# A helical minibinder for a pentatricopeptide repeat protein

The binder covered a largely helical surface of a pentatricopeptide repeat-containing protein from Pentapetalae, where hydrophobic side chains lay among polar and charged ones. No binding was measured; all structures and outcomes described here were computed.

Target: MMEMGVKPDHFTYATVLDTCANLVTIGLGKQIHAQIIKLELQSDVYICSTLVDMYSKYGNMYDSKLIFGKATNRDFVTWNAMICGYSQHGLGEEALQIFEDMIIENVTPKHATFISVLRACAHTGAGRKGIALFCLDVK

Starting binder, 64 residues: PSRAERIAEEEMFALIFEVAPVARALRRARDGGERRALRARLERLLRRLEEVIKELDRIEAENQ

Here is the predicted structure of the unmutated complex.
Amino acid sequence: MMEMGVKPDHFTYATVLDTCANLVTIGLGKQIHAQIIKLELQSDVYICSTLVDMYSKYGNMYDSKLIFGKATNRDFVTWNAMICGYSQHGLGEEALQIFEDMIIENVTPKHATFISVLRACAHTGAGRKGIALFCLDVK
Amino acid sequence: PSRAERIAEEEMFALIFEVAPVARALRRARDGGERRALRARLERLLRRLEEVIKELDRIEAENQ
Repeated sequence: MMEMGVKPDHFTYATVLDTCANLVTIGLGKQIHAQIIKLELQSDVYICSTLVDMYSKYGNMYDSKLIFGKATNRDFVTWNAMICGYSQHGLGEEALQIFEDMIIENVTPKHATFISVLRACAHTGAGRKGIALFCLDVK
Repeated sequence: PSRAERIAEEEMFALIFEVAPVARALRRARDGGERRALRARLERLLRRLEEVIKELDRIEAENQ
């Protein structure tokens, strides 16, 4: 026991969420999500990106997209988590749509983003050659 | 808030605080045996945390 009588902060909750994601403890992950809502921490950028990653690892891209869509402030990590989640679950068209939205909103992709996009392009096989060529040029 | 509710909430917070350093230790560990032991400890903590949150939810529902 580290501390008694002190409420955990958003960094501590994010660590618990990350643990739930990596160990795929779906029930607890949802319980922690509910606690975060009770504490009104859901708008924190770090919490948001961690929740997206957690539900993506659970295979629940519906809840990941809902959290992504409700975010008031989406940073690079949140965008990248969404693209990666779709790409890893064989939802290449959805991943490419999120990437296009990322560009429209002027969020700068980074190396990890381009890897996920290239994977998505390989999975779709069509209509997305322009995106793949763009990613190779920007590299 | 009832005494039972306060006790459950405090246990929930204590477990959440205990998860963080164990999770960080697992992230840093390189030895397979150490990693398995830390993961087992995390799983026990998370199982207990799930139980405590369920109890807290039950108590809160009874107090409505």

The binder's first helix lay across the target's V6–P8 loop and the helical residues Y13, T15, V16 and D18. Its second helix ran past the target's T19, L23, L28 and Q31 to K38. Each mutant was made from, and compared with, the reference: the best design up to that point. Replacements always refer to the binder.

## 1. V19->M and A20->H

With V19->M and A20->H in the first helix, predicted affinity fell sharply. V19 had rested against the target's V16, and A20 against its T15. The mutant had no reliable pose; crowding by the larger side chains was plausible, but neither could be singled out.

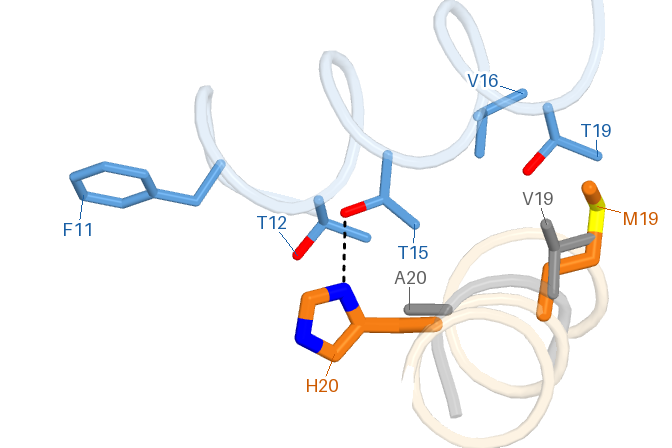
V19->M and A20->H near target T15, V16 and T19, with old side chains gray, new ones orange and target residues blue. Only one of the repeated predictions is pictured each time, with dashes for its possible hydrogen bonds; a bond that most other predictions lack is treated as absent in the text.

## 2. A14->R

The first-helix replacement A14->R left predicted affinity about the same. Neither alanine nor arginine made lasting contact with the target, so the added charge apparently had no partner. The reference stood.

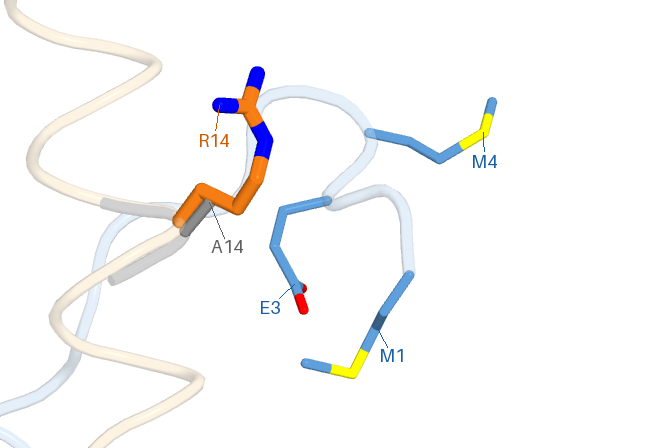
A14->R with target M1, E3 and M4.

## 3. V19->W

Predicted affinity was far lower with V19->W alone. Valine had fitted against the target's V16, whereas tryptophan gave no dependable pose. Its rigid indole was probably too bulky for this site.

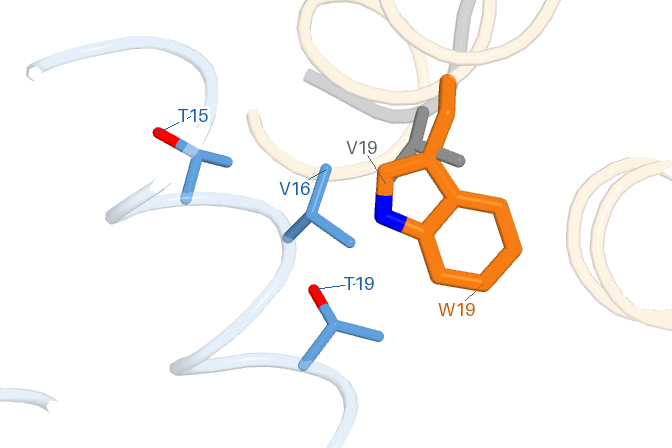
V19->W beside target T15, V16 and T19.

## 4. V19->Q, A20->N, P21->V and E43->F

Combining V19->Q, A20->N and P21->V in the first helix with E43->F in the second hardly changed predicted affinity, and the reference stayed. Q19 kept the contact with target V16 and hydrogen-bonded to target T19, so a longer side chain could fit here. N20 still met target T15, and position 21 stayed clear of the interface.

F43 settled against target L23 and binder F17 reached target T12, but binder R27 lost its salt bridge to target D18. Gains and losses may have cancelled.

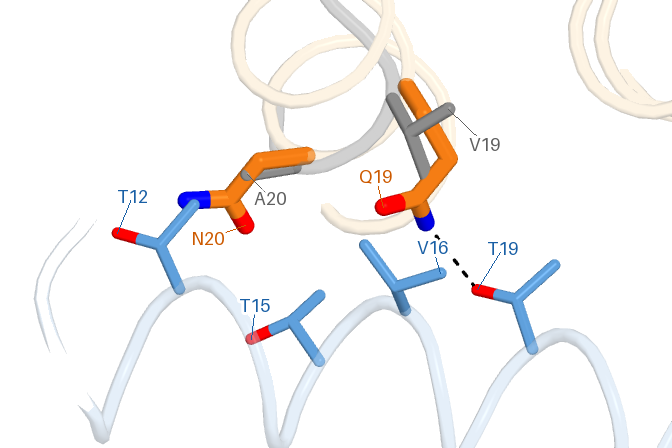
V19->Q and A20->N with target T12, T15, V16 and T19.

## 5. E43->W and R58->A

The second-helix pair E43->W and R58->A raised predicted affinity, and this mutant became the reference. Glutamate had only grazed the target's L23; tryptophan laid a broad nonpolar face over L23 and T25, although binder L46 lost touch with target T19. Position 58 had no steady contact either way. W43 was thus the likelier contributor, though alanine's preference for helices could also have helped.

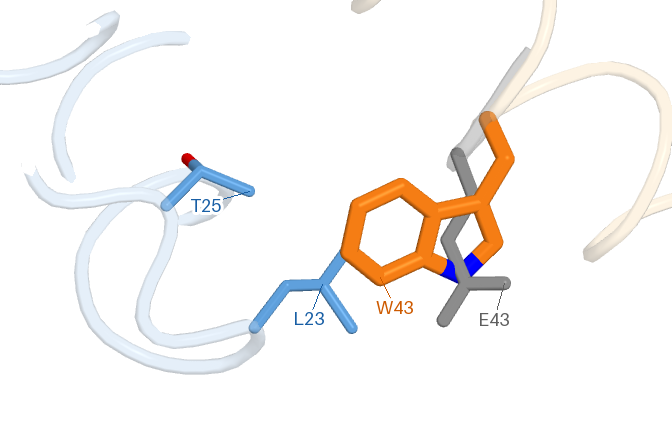
E43->W beside target L23 and T25.

## 6. F13->W and A14->L

Predicted affinity fell when F13->W and A14->L were made in the first helix. W13 retained phenylalanine's contacts with target K7 and P8 and added G5 and V6, while L14 reached target M4. Binder I16, F17 and V19 also gained contacts. This wider footprint did not explain the decline, and the mutant was set aside.

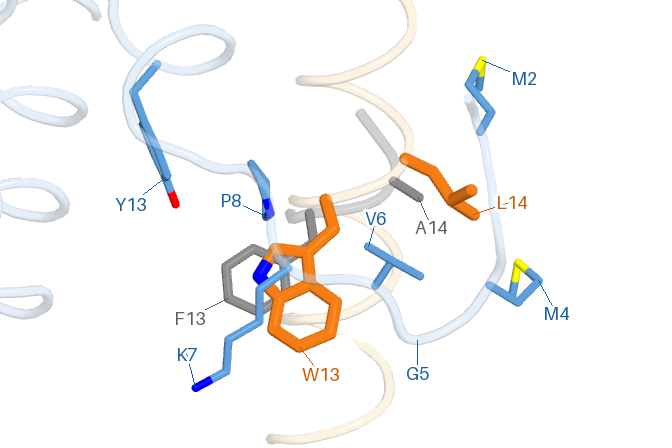
F13->W and A14->L along target M4, G5, V6, K7 and P8.

## 7. I16->L, A23->K, R27->K and L46->M

A mutant carrying I16->L, A23->K and R27->K in the first helix and L46->M in the second had higher predicted affinity and became the reference. The salt bridge to target D18 changed hands: K27 let go, while K23, reaching much farther than alanine, took it over and hydrogen-bonded to target T19.

L16 added target V16 to its contacts with P8 and Y13, and flexible M46 extended from target L28 to T19 and C20. Binder E50 drew against target L28 and Q31, while binder M12 and A20 loosened from target Q35 and T15, respectively. Closer hydrophobic fit and the new polar anchor may both have helped, but their shares were not separated.

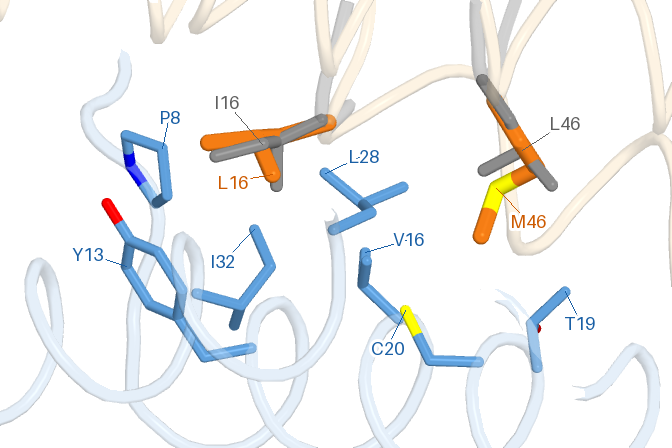
I16->L and L46->M among target P8, Y13, V16, T19, C20 and L28.

## 8. M12->I and E50->D

M12->I in the first helix and E50->D in the second lowered predicted affinity steeply, leaving no trustworthy pose. M12 had only brushed target Q35, whereas E50 had lain against target L28 and Q31, with a backbone hydrogen bond to Q31. Aspartate preserves charge but is shorter and less suited to helices, making it a suspect, though it was not tested alone.

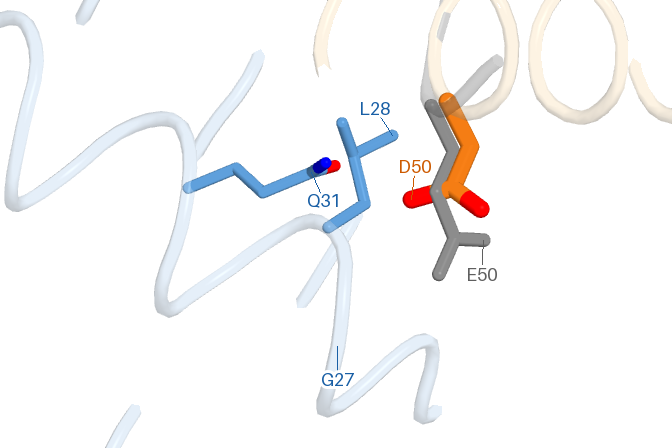
E50->D overlaid on the reference pose, with target G27, L28 and Q31.

## 9. L16->F, K23->D, L49->I and E50->A

Predicted affinity fell a long way with L16->F, K23->D, L49->I and E50->A, spread over both helices. F16 added contacts with target T12 and I32, and I49 still met target L28. However, D23 gave up lysine's salt bridge and hydrogen bond and brought a like charge near target D18. A50 kept the backbone bond to target Q31 but lost the side-chain packing. These losses may have outweighed the extra aromatic contact.

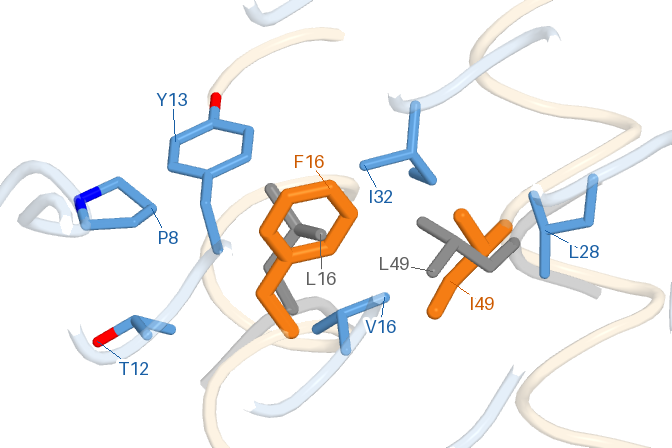
L16->F and L49->I with target P8, T12, Y13, V16, L28 and I32.

## 10. F13->V and K23->L

The first-helix replacements F13->V and K23->L gave much lower predicted affinity and an uncertain pose. Valine offers less surface than the ring that had covered target K7 and P8, and leucine cannot reproduce lysine's polar bonds to target D18 and T19. Either loss could have mattered.

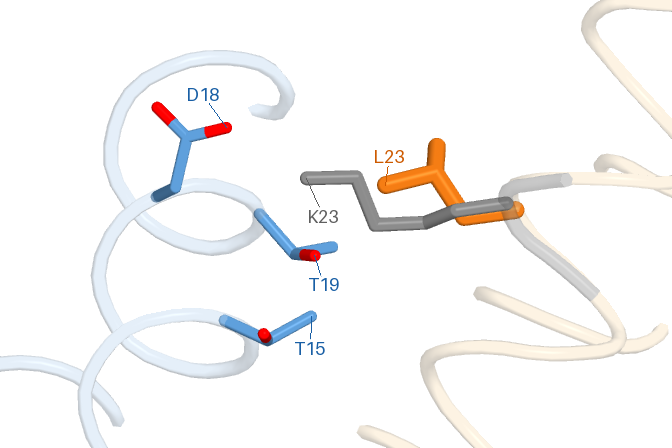
K23->L near target T15, D18 and T19.

## 11. L42->G, E50->R, I53->T and E60->S

After L42->G, E50->R, I53->T and E60->S in the second helix, predicted affinity was far lower and the binder could not be placed reliably. The original side chains had met target T19 and L23 (L42), L28 and Q31 (E50), Q31 (I53) and K38 (E60). Nonpolar surface was removed, one charge reversed and another erased, so the cause may have been distributed along the helix.

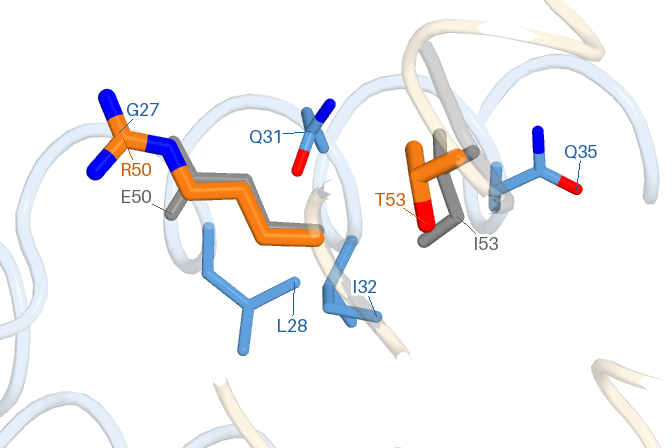
E50->R and I53->T overlaid on the reference pose, with target L28, Q31, I32 and Q35.

## 12. E50->K

On its own, E50->K brought a large fall in predicted affinity, with no credible pose. This isolated position 50 as sensitive. Glutamate had formed no salt bridge, and its hydrogen bond to target Q31 involved the backbone, so the contacts did not fully explain the result. Together with the aspartate, alanine and arginine mutants, it suggested that both length and charge might matter beside target L28 and Q31.

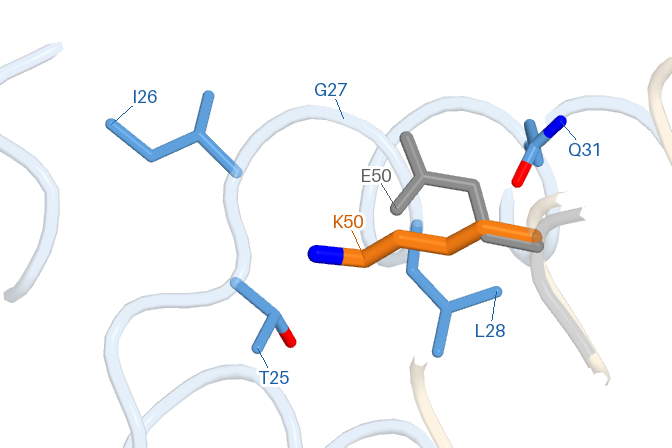
E50->K overlaid on the reference pose, with target G27, L28 and Q31.

## 13. I53->T and E60->W

Predicted affinity dropped heavily with I53->T and E60->W in the second helix, and no firm pose emerged. Threonine is smaller and more polar than the isoleucine that had leaned on target Q31, and tryptophan cannot replace the salt bridge to target K38. The two effects could not be told apart.

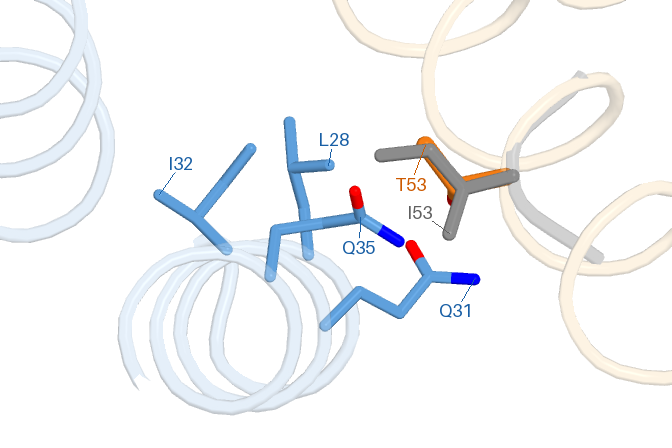
I53->T overlaid on the reference pose, with target L28, Q31, I32 and Q35.

## 14. F13->E, L16->V, F17->D and L42->F

The combination F13->E, L16->V, F17->D and L42->F had far lower predicted affinity and no well-defined pose. Both phenylalanines had covered the target's loop around P8, and carboxylates were probably poor substitutes on that surface. Valine also shortened the side chain facing target P8, Y13 and V16, while F42 added bulk where leucine had met target T19 and L23.

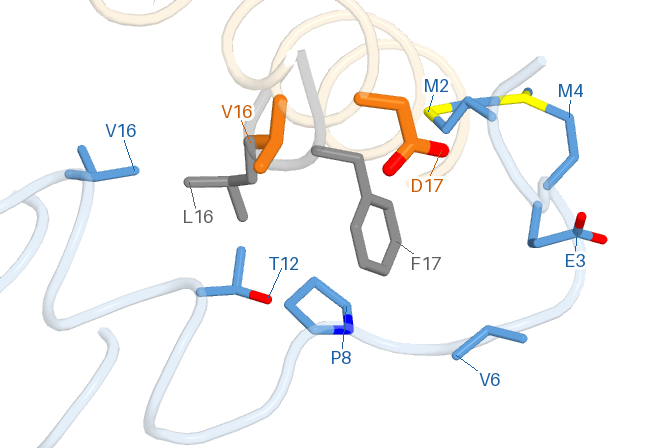
L16->V and F17->D overlaid on the reference pose, with target V6, P8, T12 and V16.

## 15. K54->T

With K54->T in the second helix, predicted affinity rose, and the mutant became the reference. Lysine had scarcely reached the target's Q31, whereas threonine hydrogen-bonded to it. Binder E50 lost its packing against Q31 but kept the backbone bond. A short hydroxyl-bearing side chain apparently suited the target's amide better than a long, mobile one.

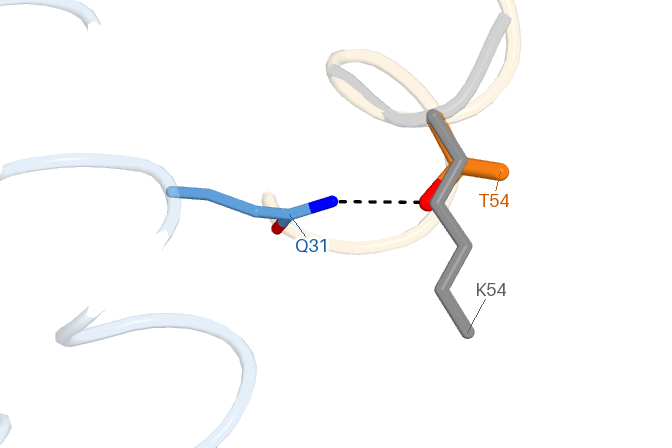
K54->T beside target Q31.

## 16. L49->E, E50->K, I53->L and E60->G

Predicted affinity fell greatly with L49->E, E50->K, I53->L and E60->G, and the pose became unreliable. These second-helix replacements put a charge where leucine had met target L28, reshaped the side chain against target Q31 and removed a partner of target K38. Since E50->K alone had been damaging earlier, little could be concluded about the others.

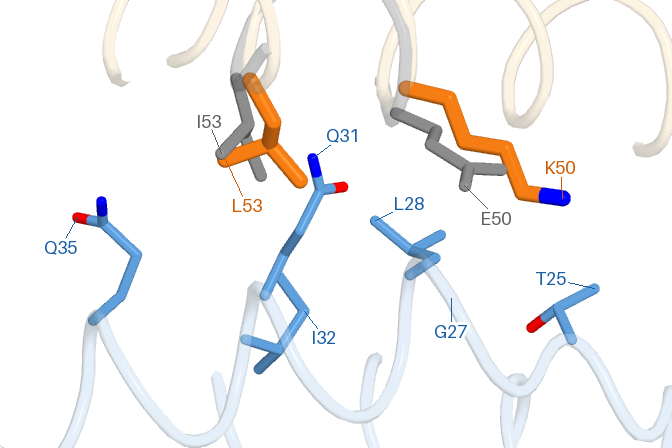
E50->K and I53->L overlaid on the reference pose, with target L28, Q31, I32 and Q35.

## The resulting design

Mutant 15 was the best overall, with a confidently modelled interface and far higher predicted affinity than the starting binder. It carried I16->L, A23->K, R27->K, E43->W, L46->M, K54->T and R58->A.

Final binder: PSRAERIAEEEMFALLFEVAPVKRALKRARDGGERRALRARLWRLMRRLEEVITELDAIEAENQ

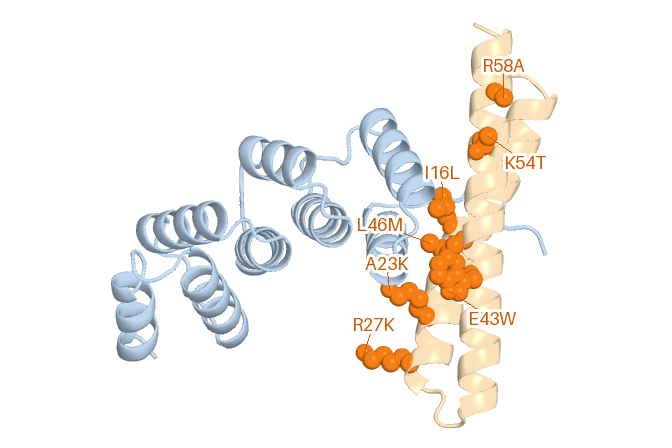
The final complex, with the target pale blue, the binder pale orange and side chains that differ from the start as orange spheres.

## What this target wants from a binder

The predictions favored a hydrophobic core spanning both binder helices. F13 and F17 covered the target's V6–P8 loop, L16 and V19 met its V16, and M12 reached its Q35. L42, W43, M46 and L49 covered the target patch formed by T19, C20, L23, T25 and L28.

Around this core, they favored a lysine at binder position 23 for target D18 and T19; E50, I53 and a short hydrogen-bonding T54 around target Q31; and acidic D57 and E60 facing target K38. Of these, only E50 and T54 were supported by single replacements.

The clearest things to avoid were tryptophan at binder position 19 and lysine at 50. Combined mutants also argued against any other departure from E50, removing the aromatic rings at 13 and 17, or losing the charges at 23 and 60. Enlarging the footprint on the target's loop did not in itself raise predicted affinity.